Researcher: The target is a Coenzyme Q-binding protein COQ10 START domain-containing protein from Penicillium.

Target sequence: MASHTFSDSKNTTRPTPNIKAKDAIFQIGSSTFISAPPTKTWDALINTSTWPTWNKFIPRVTIVAQPNTTTTDSETPLSPILQNGTRMMFHVLMDPTSPKEKFTDTSLVVTKFEPPSEENGSTGRIVWSSDFEAKDTFSPLLLTAEREHEILAVEGGSEVRNWENQIGYLAYVIRWMFGKQLNDNFELWIGGLKRFAEGDVGENGI

Starting nanobody, numbered sequentially along the chain: QVQLQESGGGLVQAGGSLRLSCAASGSKGPIIYMGWYRQAPGKQREFVAISIGGVEIYAGSVKGRFTISRDNAKNTVYLQMNSLEPEDTAVYYCNVLEGFEQYWGQGTQVTVSA

Computed backbone of the complex, before any changes:
Amino acid sequence: MASHTFSDSKNTTRPTPNIKAKDAIFQIGSSTFISAPPTKTWDALINTSTWPTWNKFIPRVTIVAQPNTTTTDSETPLSPILQNGTRMMFHVLMDPTSPKEKFTDTSLVVTKFEPPSEENGSTGRIVWSSDFEAKDTFSPLLLTAEREHEILAVEGGSEVRNWENQIGYLAYVIRWMFGKQLNDNFELWIGGLKRFAEGDVGENGI
Amino acid sequence: QVQLQESGGGLVQAGGSLRLSCAASGSKGPIIYMGWYRQAPGKQREFVAISIGGVEIYAGSVKGRFTISRDNAKNTVYLQMNSLEPEDTAVYYCNVLEGFEQYWGQGTQVTVSA
């Protein structure tokens, strides 16, 4: 099997948990082979403190709430590690090539969180979706977005794919105005993750 | 910076009508949508109506009674509110999306008396 053994993440037949592929107005994605074990690739992805180093598309994340934190413990800094039910704000850099850094904030919640393990064949899966509990999140009629990552064990490393499905009236506008830019940014995402996960494989004992 | 000027609120009796307007100025690019939200005392702000790409979208509670319209030459959105009920009492907020940043008006009070 070639290093890209599963379907291209640009395949528009990929559903996310609550959006069937045929219902998605806008679909984007990227995939690659990463010469690192699934657990190392997974750990790089879910640790948002690493994102400023490799993620040119979404270089900063604010953790809003963690499911394991008591509601009264505001004195302890929230973990930067994603887990099921993490609520966060992505500070999205829509044009990474611009010398003026203009961010668009997007509130999201992790809705599926399945780390790679022996019991699941070293397969990782994480989904995050629009956080409709957040103030100023668009109405579901305007925009619902779901993004999924899959990390699969393959010979020599990991096969990684990620894709996002969007529905709502605003998804037509996003597709029309930003479709090419978002496609390029998804390539920056997966390329950044690849370089980060591979850059330390032999040197740092991961 | 988009600046929003709202007008047209007030007090009416049940069954009456009001027309809200909101003019946007200072936009640097295309205005993606213009619309209205409302917030009644003790409730969360809720969607009312939006005009996007030549499509008008309404909350179920106002469909058939409210009409949104937009004058793109003036960057102005209107909400014609007919058959008003006391449950329509709220502060109505103009909402505009420009460059994927949301802008909000200061709100205009609509009060519907029984």
């Amino acid at each position: 099997m070639a290093s890209h053994t599963f379907s291209d993440s640009k395949n528009t037949t990929r559903p996310t948990p609550n959006i069937k592929a045929k219902d998605a107005i806008f679909q984007i994605g990227s995939s690659t082979f990463i010469s690192a074990p699934p657990t190392k690739t997974w750990d790089a992805l879910i640790n948002t403190s690493t994102w400023p180093t490799w993620n040119k598309f979404i270089p900063r994340v604010t953790i809003v709430a963690q499911p394991n934190t008591t509601t009264t413990d505001s004195e302890t800094p929230l973990s930067p590690i994603l887990q099921n039910g993490t609520r966060m704000m992505f500070h999205v850099l829509m044009d990474p090539t611009s010398p003026k850094e203009k961010f668009t904030d997007t509130s999201l919640v992790v809705t599926k969180f399945e780390p790679p393990s022996e019991e699941n064949g070293s397969t990782g899966r994480i989904v995050w979706s629009s956080d409709f509990e957040a103030k100023d999140t668009f109405s579901p009629l305007l925009l619902t977005a779901e993004r999924e990552h899959e990390i699969l064990a393959v010979e020599g490393g990991s096969e990684v794919r990620n894709w996002e499905n969007q529905i709502g009236y605003l998804a037509y506008v996003i597709r029309w105005m930003f479709g090419k830019q978002l496609n390029d940014n998804f390539e920056l995402w997966i390329g950044g993750l690849k370089r980060f996960a591979e850059g330390d494989v032999g040197e740092n004992g991961i | 910076q988009v600046q929003l000027q709202e007008s047209g609120g007030g007090l009416v009796q049940a069954g009456g009508s009001l027309r809200l307007s909101c003019a946007a100025s200072g936009s640097k690019g295309p205005i993606i949508y213009m619309g209205w939200y409302r917030q009644a005392p003790g409730k969360q702000r809720e969607f009312v109506a939006i005009s996007i790409g030549g499509v008008e979208i309404y909350a179920g509670s106002v469909k058939g009674r409210f009409t949104i319209s937009r004058d793109n030459a003036k960057n102005t959105v209107y909400l014609q509110m007919n058959s008003l009920e006391p449950e329509d009492t709220a502060v109505y907020y103009c909402n505009v999306l420009e460059g994927f940043e949301q802008y909000w008006g200061q709100g205009t009070q609509v009060t519907v008396s029984a």

Modeller: All structures and binding outcomes here are computer predictions rather than measurements.

Researcher: What happens with P30Y+I32Y in the nanobody's CDR1, together with F100Y in CDR3?

Modeller: That is a large predicted loss. In the parent, P30 grazes the target's M177, I32 rests on its V173, and F100 lies against its V173, I174 and F178. The variant cannot be placed reliably. Tyrosines may be too bulky or polar for this greasy helical surface, but their effects can't be separated. The starting design remains the parent.

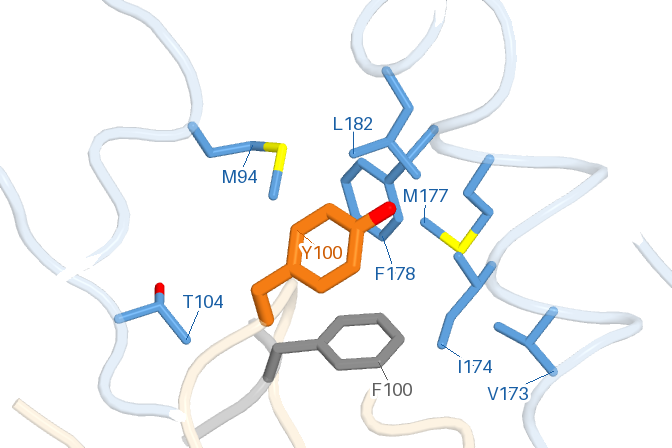
F100Y near target V173, I174 and F178, with the old side chain gray, the new one orange and target residues blue. Only one of the repeated predictions is pictured each time, with dashes for its possible hydrogen bonds; the text follows the consensus of the predictions, so the two can differ.

Researcher: And K28D+V55L+F100L, one change in each CDR?

Modeller: The modelled interface improves, and this becomes the parent. Position 28 has no lasting target contact either way, and L55 keeps valine's contact with target Y169. L100 holds on to target F178 and reaches T104, giving up V173 and I174. Leucine may fit there more easily than a rigid ring, though any of the changes could be responsible.

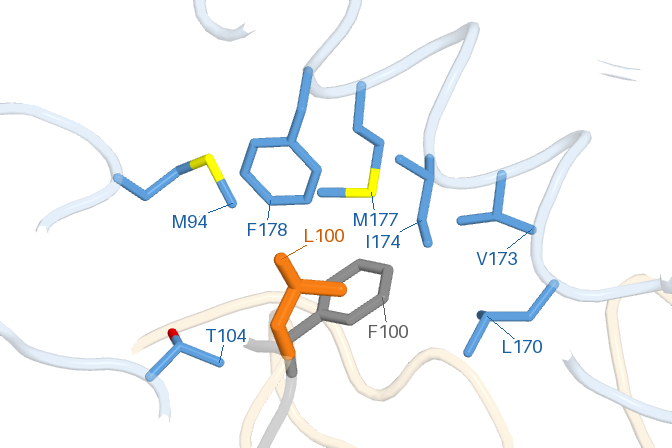
F100L with target T104, V173, I174 and F178.

Researcher: What about Q102H alone, in CDR3?

Modeller: It is computed to be strongly unfavorable. The binder's Q102 hydrogen-bonds to the backbone of target D136 and leans against F138, whereas the histidine variant finds no dependable binding position. Histidine can also form hydrogen bonds, but its ring probably cannot reproduce the reach and geometry of glutamine's amide. Q102 stays.

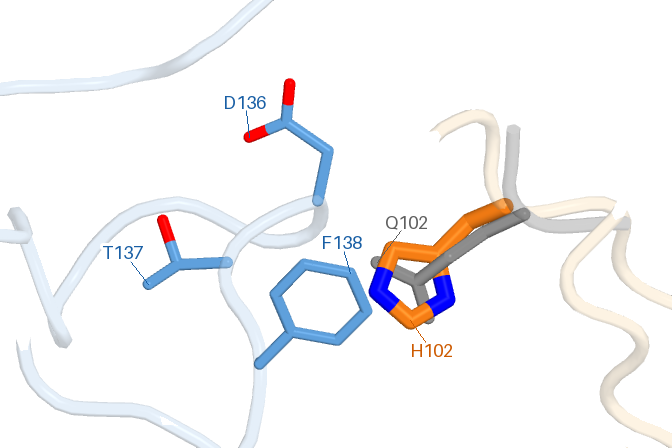
Q102H beside target D136, T137 and F138.

Researcher: How does I52M in CDR2 fare?

Modeller: It gives a predicted gain and is carried forward. In the current parent, I52 contacts target L170, while M52 lies against Y169 and V173 on the same helix. Methionine is still hydrophobic but is longer and unbranched, which plausibly lets it mould itself to the helix surface.

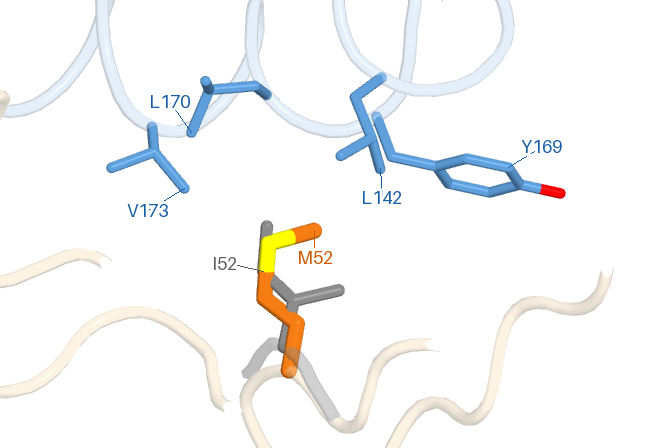
I52M with target Y169, L170 and V173.

Researcher: What comes of P30I+E56Q+G99Q, spread over the three CDRs?

Modeller: The combination is computed to be favorable, so it is the new parent. P30 has no persistent contact by this stage, but I30 settles against target M177. Q99 brushes target T104, M177 and F178, which glycine did not, and position 56 remains out of contact. The binder's E101 also regains its salt bridge with target K102. Extra hydrophobic coverage of M177 is a reasonable explanation, but it isn't isolated.

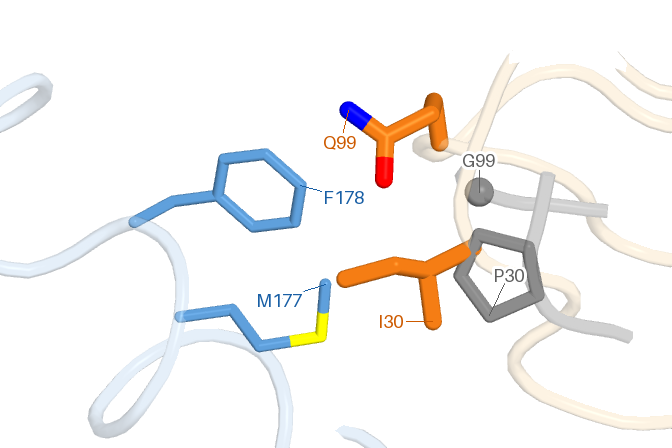
G99Q and P30I near target M177 and F178.

Researcher: Suppose CDR3 takes L100S?

Modeller: The modelled interface deteriorates sharply. The parent's L100 sits against target I174 and F178. Serine contacts target T104 and hydrogen-bonds to it, but leaves those hydrophobic partners, and the binder's I30 loses target M177 too. A hydrogen bond apparently cannot pay for the nonpolar surface left uncovered, so leucine stays.

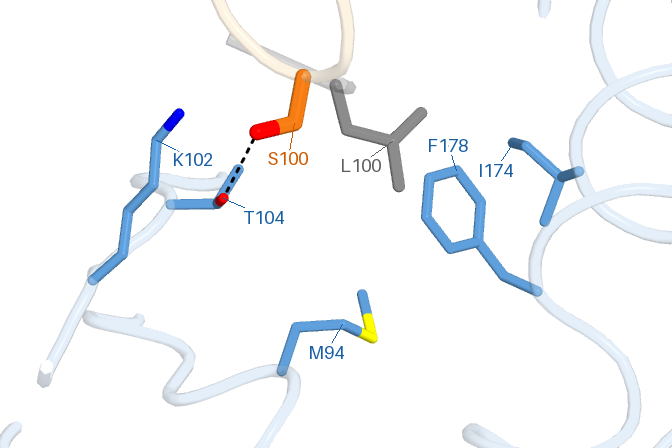
L100S with target T104, I174 and F178.

Researcher: What about I32V+Y33F in CDR1 with I57Y in CDR2?

Modeller: A large loss is predicted, and the parent stands. V32 still meets target V173 and M177, and F33 still meets F138 and L142. Y57 keeps target Y169 but drops L141. Nearby, the binder's L55 loses Y169 while its M52 picks up L170. The larger ring may disturb CDR2, although such modest contact changes don't fully explain the size of the loss.

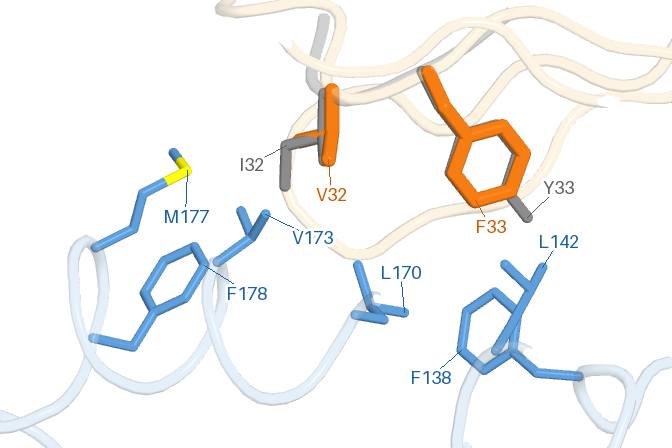
I32V and Y33F with target F138, L142, V173 and M177.

Researcher: And I30Y+I50N+L97F, in CDR1, CDR2 and CDR3 respectively?

Modeller: These are computed to be highly unfavorable and are not kept. In the parent, I30 covers target M177, I50 touches L142, and L97 lies against both F138 and L170. No trustworthy complex emerges for the variant. Crowding by the rings, or a polar asparagine facing target L142, could account for that.

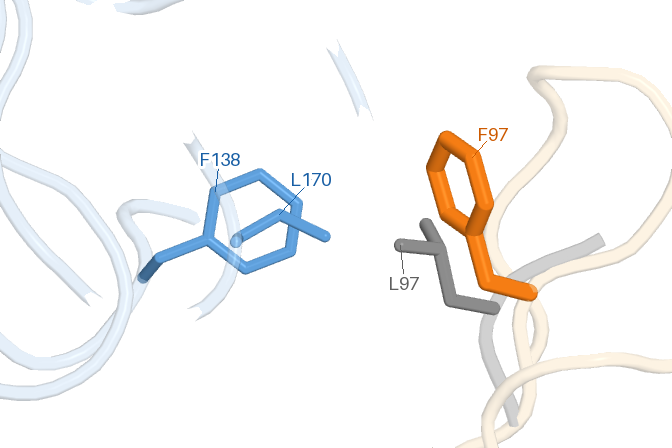
L97F near target F138 and L170, with the variant laid onto the parent's pose.

Researcher: How does Y33F+Y58T+L97V do, again touching every CDR?

Modeller: The modelled interface deteriorates greatly. V97 retains target F138 but no longer reaches L170. F33 leaves F138, keeps L142 and adds Y169 and L170, while T58 gives up tyrosine's faint contact with L141. The nanobody shifts: its I30 loses target M177, its L100 gains L170, and its framework contacts with target S139 rearrange. Shortening residue 97 may unseat it, though the other changes could contribute. The parent is retained.

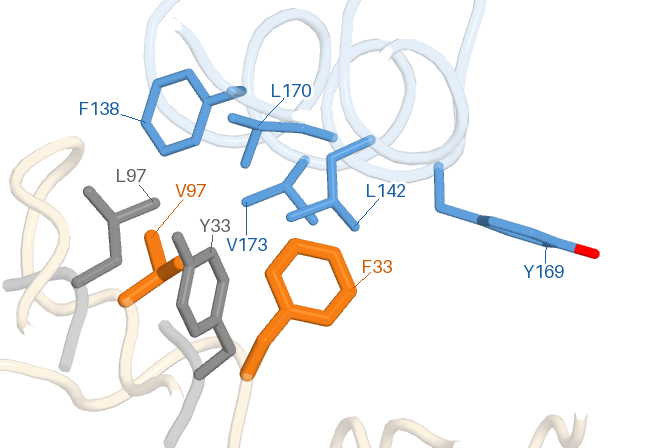
Y33F and L97V with target F138, L142, Y169 and L170.

Researcher: What does I32R in CDR1 do alongside L97P+E98D in CDR3?

Modeller: The set brings a heavy predicted loss and is discarded. The parent's I32 lies on target V173 and M177, its L97 on F138 and L170, and its E98 just skims K102. The variant's placement is too uncertain to read contacts from. Arginine would put a charge on a nonpolar patch, and proline could distort the base of CDR3.

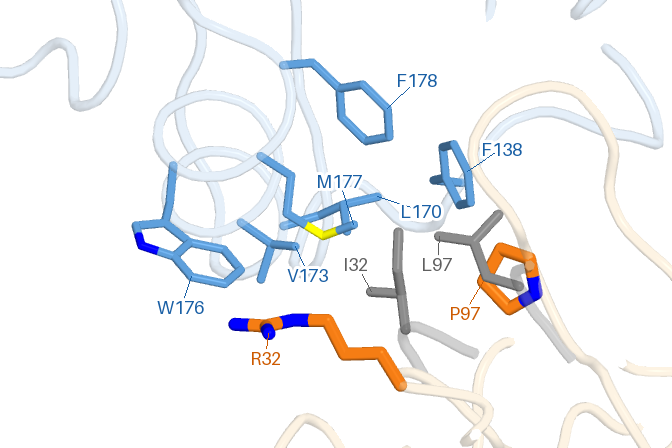
L97P and I32R near target F138, L170, V173 and M177, with the variant laid onto the parent's pose.

Researcher: What about G54D in CDR2 with Q99N+E101P in CDR3?

Modeller: That is computed to be unfavorable, so the parent stays. Position 54 makes no regular contact before or after. The shorter N99 brushes only target F178, losing T104 and M177. P101 gives up the salt bridge to target K102 for a glancing touch on T104, while the binder's L100 gains target M94. Reduced contact around position 101 or a stiffer loop may be the cost.

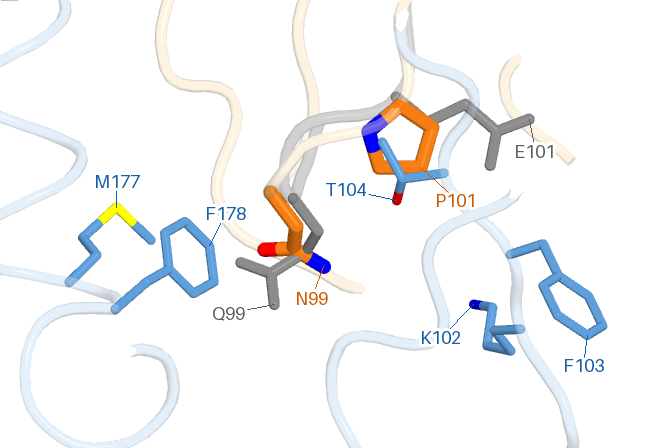
Q99N and E101P with target K102, T104, M177 and F178.

Researcher: And Y33M in CDR1 combined with L55G+Y58E in CDR2?

Modeller: The predicted loss is large, and none of them is carried forward. M33 keeps tyrosine's partners, target F138 and L142. G55 has no side chain to offer target Y169, and E58 lacks the old light contact with L141. The binder's M52 gains target L170, but stripping hydrophobic bulk from CDR2 probably outweighs that, and position 33 may miss its ring.

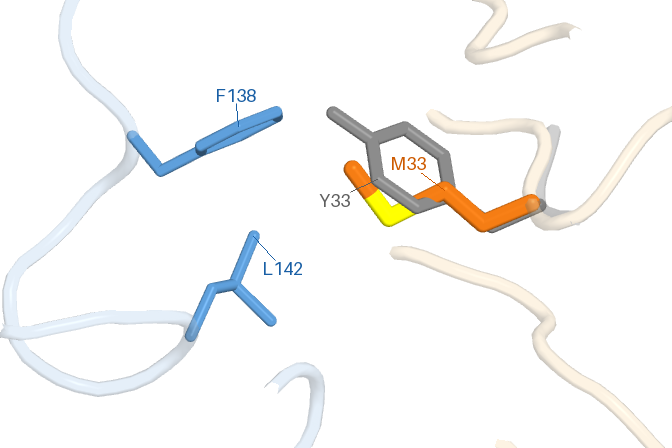
Y33M with target F138 and L142.

Researcher: What is the outcome of I32E+M52A+L97P, one in each CDR?

Modeller: The modelled interface deteriorates severely, leaving the parent in place. The variant has no credible docked arrangement. All the replaced residues contact the same target helix: I32 at V173 and M177, M52 at Y169 and V173, and L97 at L170. A charge, a short methyl group and a proline would presumably weaken that hydrophobic grip together.

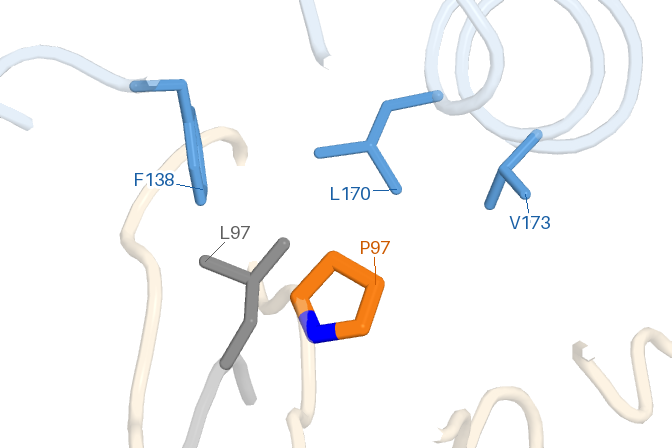
L97P near target F138, L170 and V173.

Researcher: What about L97I by itself, at the base of CDR3?

Modeller: Even this is computed to be strongly unfavorable, so L97 stays. Isoleucine keeps target F138 but loses L170, as valine did. The nanobody moves, its I30 and I32 both lose target M177, and its Y33 loses F138. Isoleucine is the same size as leucine but branches closer to the backbone. That suggests leucine's particular shape is needed to span F138 and L170.

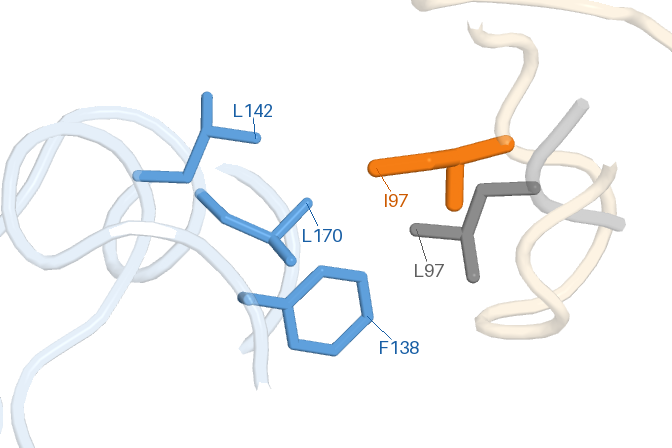
L97I with target F138, L142 and L170.

Researcher: And E101R, further along CDR3?

Modeller: It yields a predicted gain and is kept. The binder's E101 forms a salt bridge with target K102, whereas R101 puts a like charge near that lysine but lies along K102, F103 and T104. The binder's D28 now makes the salt bridge to K102, its I32 gains target F178, and its L100 gains M94. Arginine's long side chain seems to add enough contact to outweigh the repulsion, perhaps helped by D28 balancing the charge.

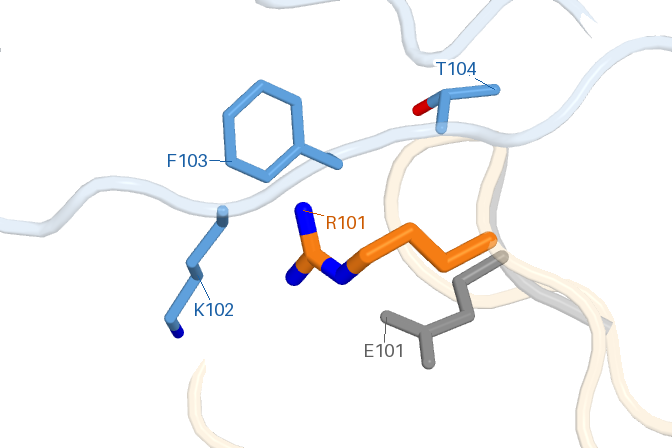
E101R with target K102, F103 and T104.

Researcher: Which design is best overall?

Modeller: The one just described, carrying K28D+P30I+I52M+V55L+E56Q+G99Q+F100L+E101R. It shows a large predicted gain over the start, and its interface is modelled with confidence.

Final sequence: QVQLQESGGGLVQAGGSLRLSCAASGSDGIIIYMGWYRQAPGKQREFVAISMGGLQIYAGSVKGRFTISRDNAKNTVYLQMNSLEPEDTAVYYCNVLEQLRQYWGQGTQVTVSA

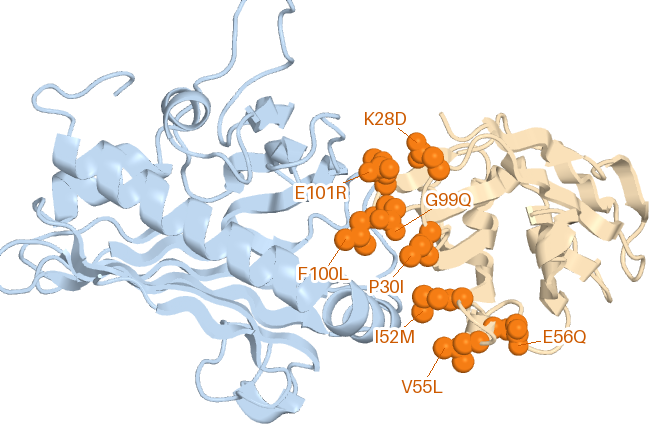
The whole final complex, with the target pale blue, the binder pale orange and side chains that differ from the start as orange spheres.

Researcher: So what does this target want from a binder?

Modeller: The predictions favor well-fitted hydrophobic side chains against the target's helical surface from Y169 to F178 and its loop around F138, L141 and L142. Single changes give the clearest evidence. The binder does best with leucine at 97 spanning target F138 and L170, flexible methionine at 52 along the helix, and a nonpolar residue such as leucine at 100 against I174 and F178. At the edges, glutamine at 102 bonds to the backbone of target D136, and arginine at 101 lies along target K102 to T104, with the binder's D28 pairing with K102.

Support for the rest comes from contacts and combined changes. The binder's I30 and I32 cover target M177, its Y33 meets F138, and its F47, I50, L55 and I57 together cover L141, L142 and Y169. Its Y37 hydrogen-bonds to the backbone of target S139.

The predictions argue against isoleucine at 97, serine at 100 and histidine at 102. Less directly, they discourage proline in CDR3, and charges, added bulky rings or much smaller side chains at the binder's hydrophobic contact positions.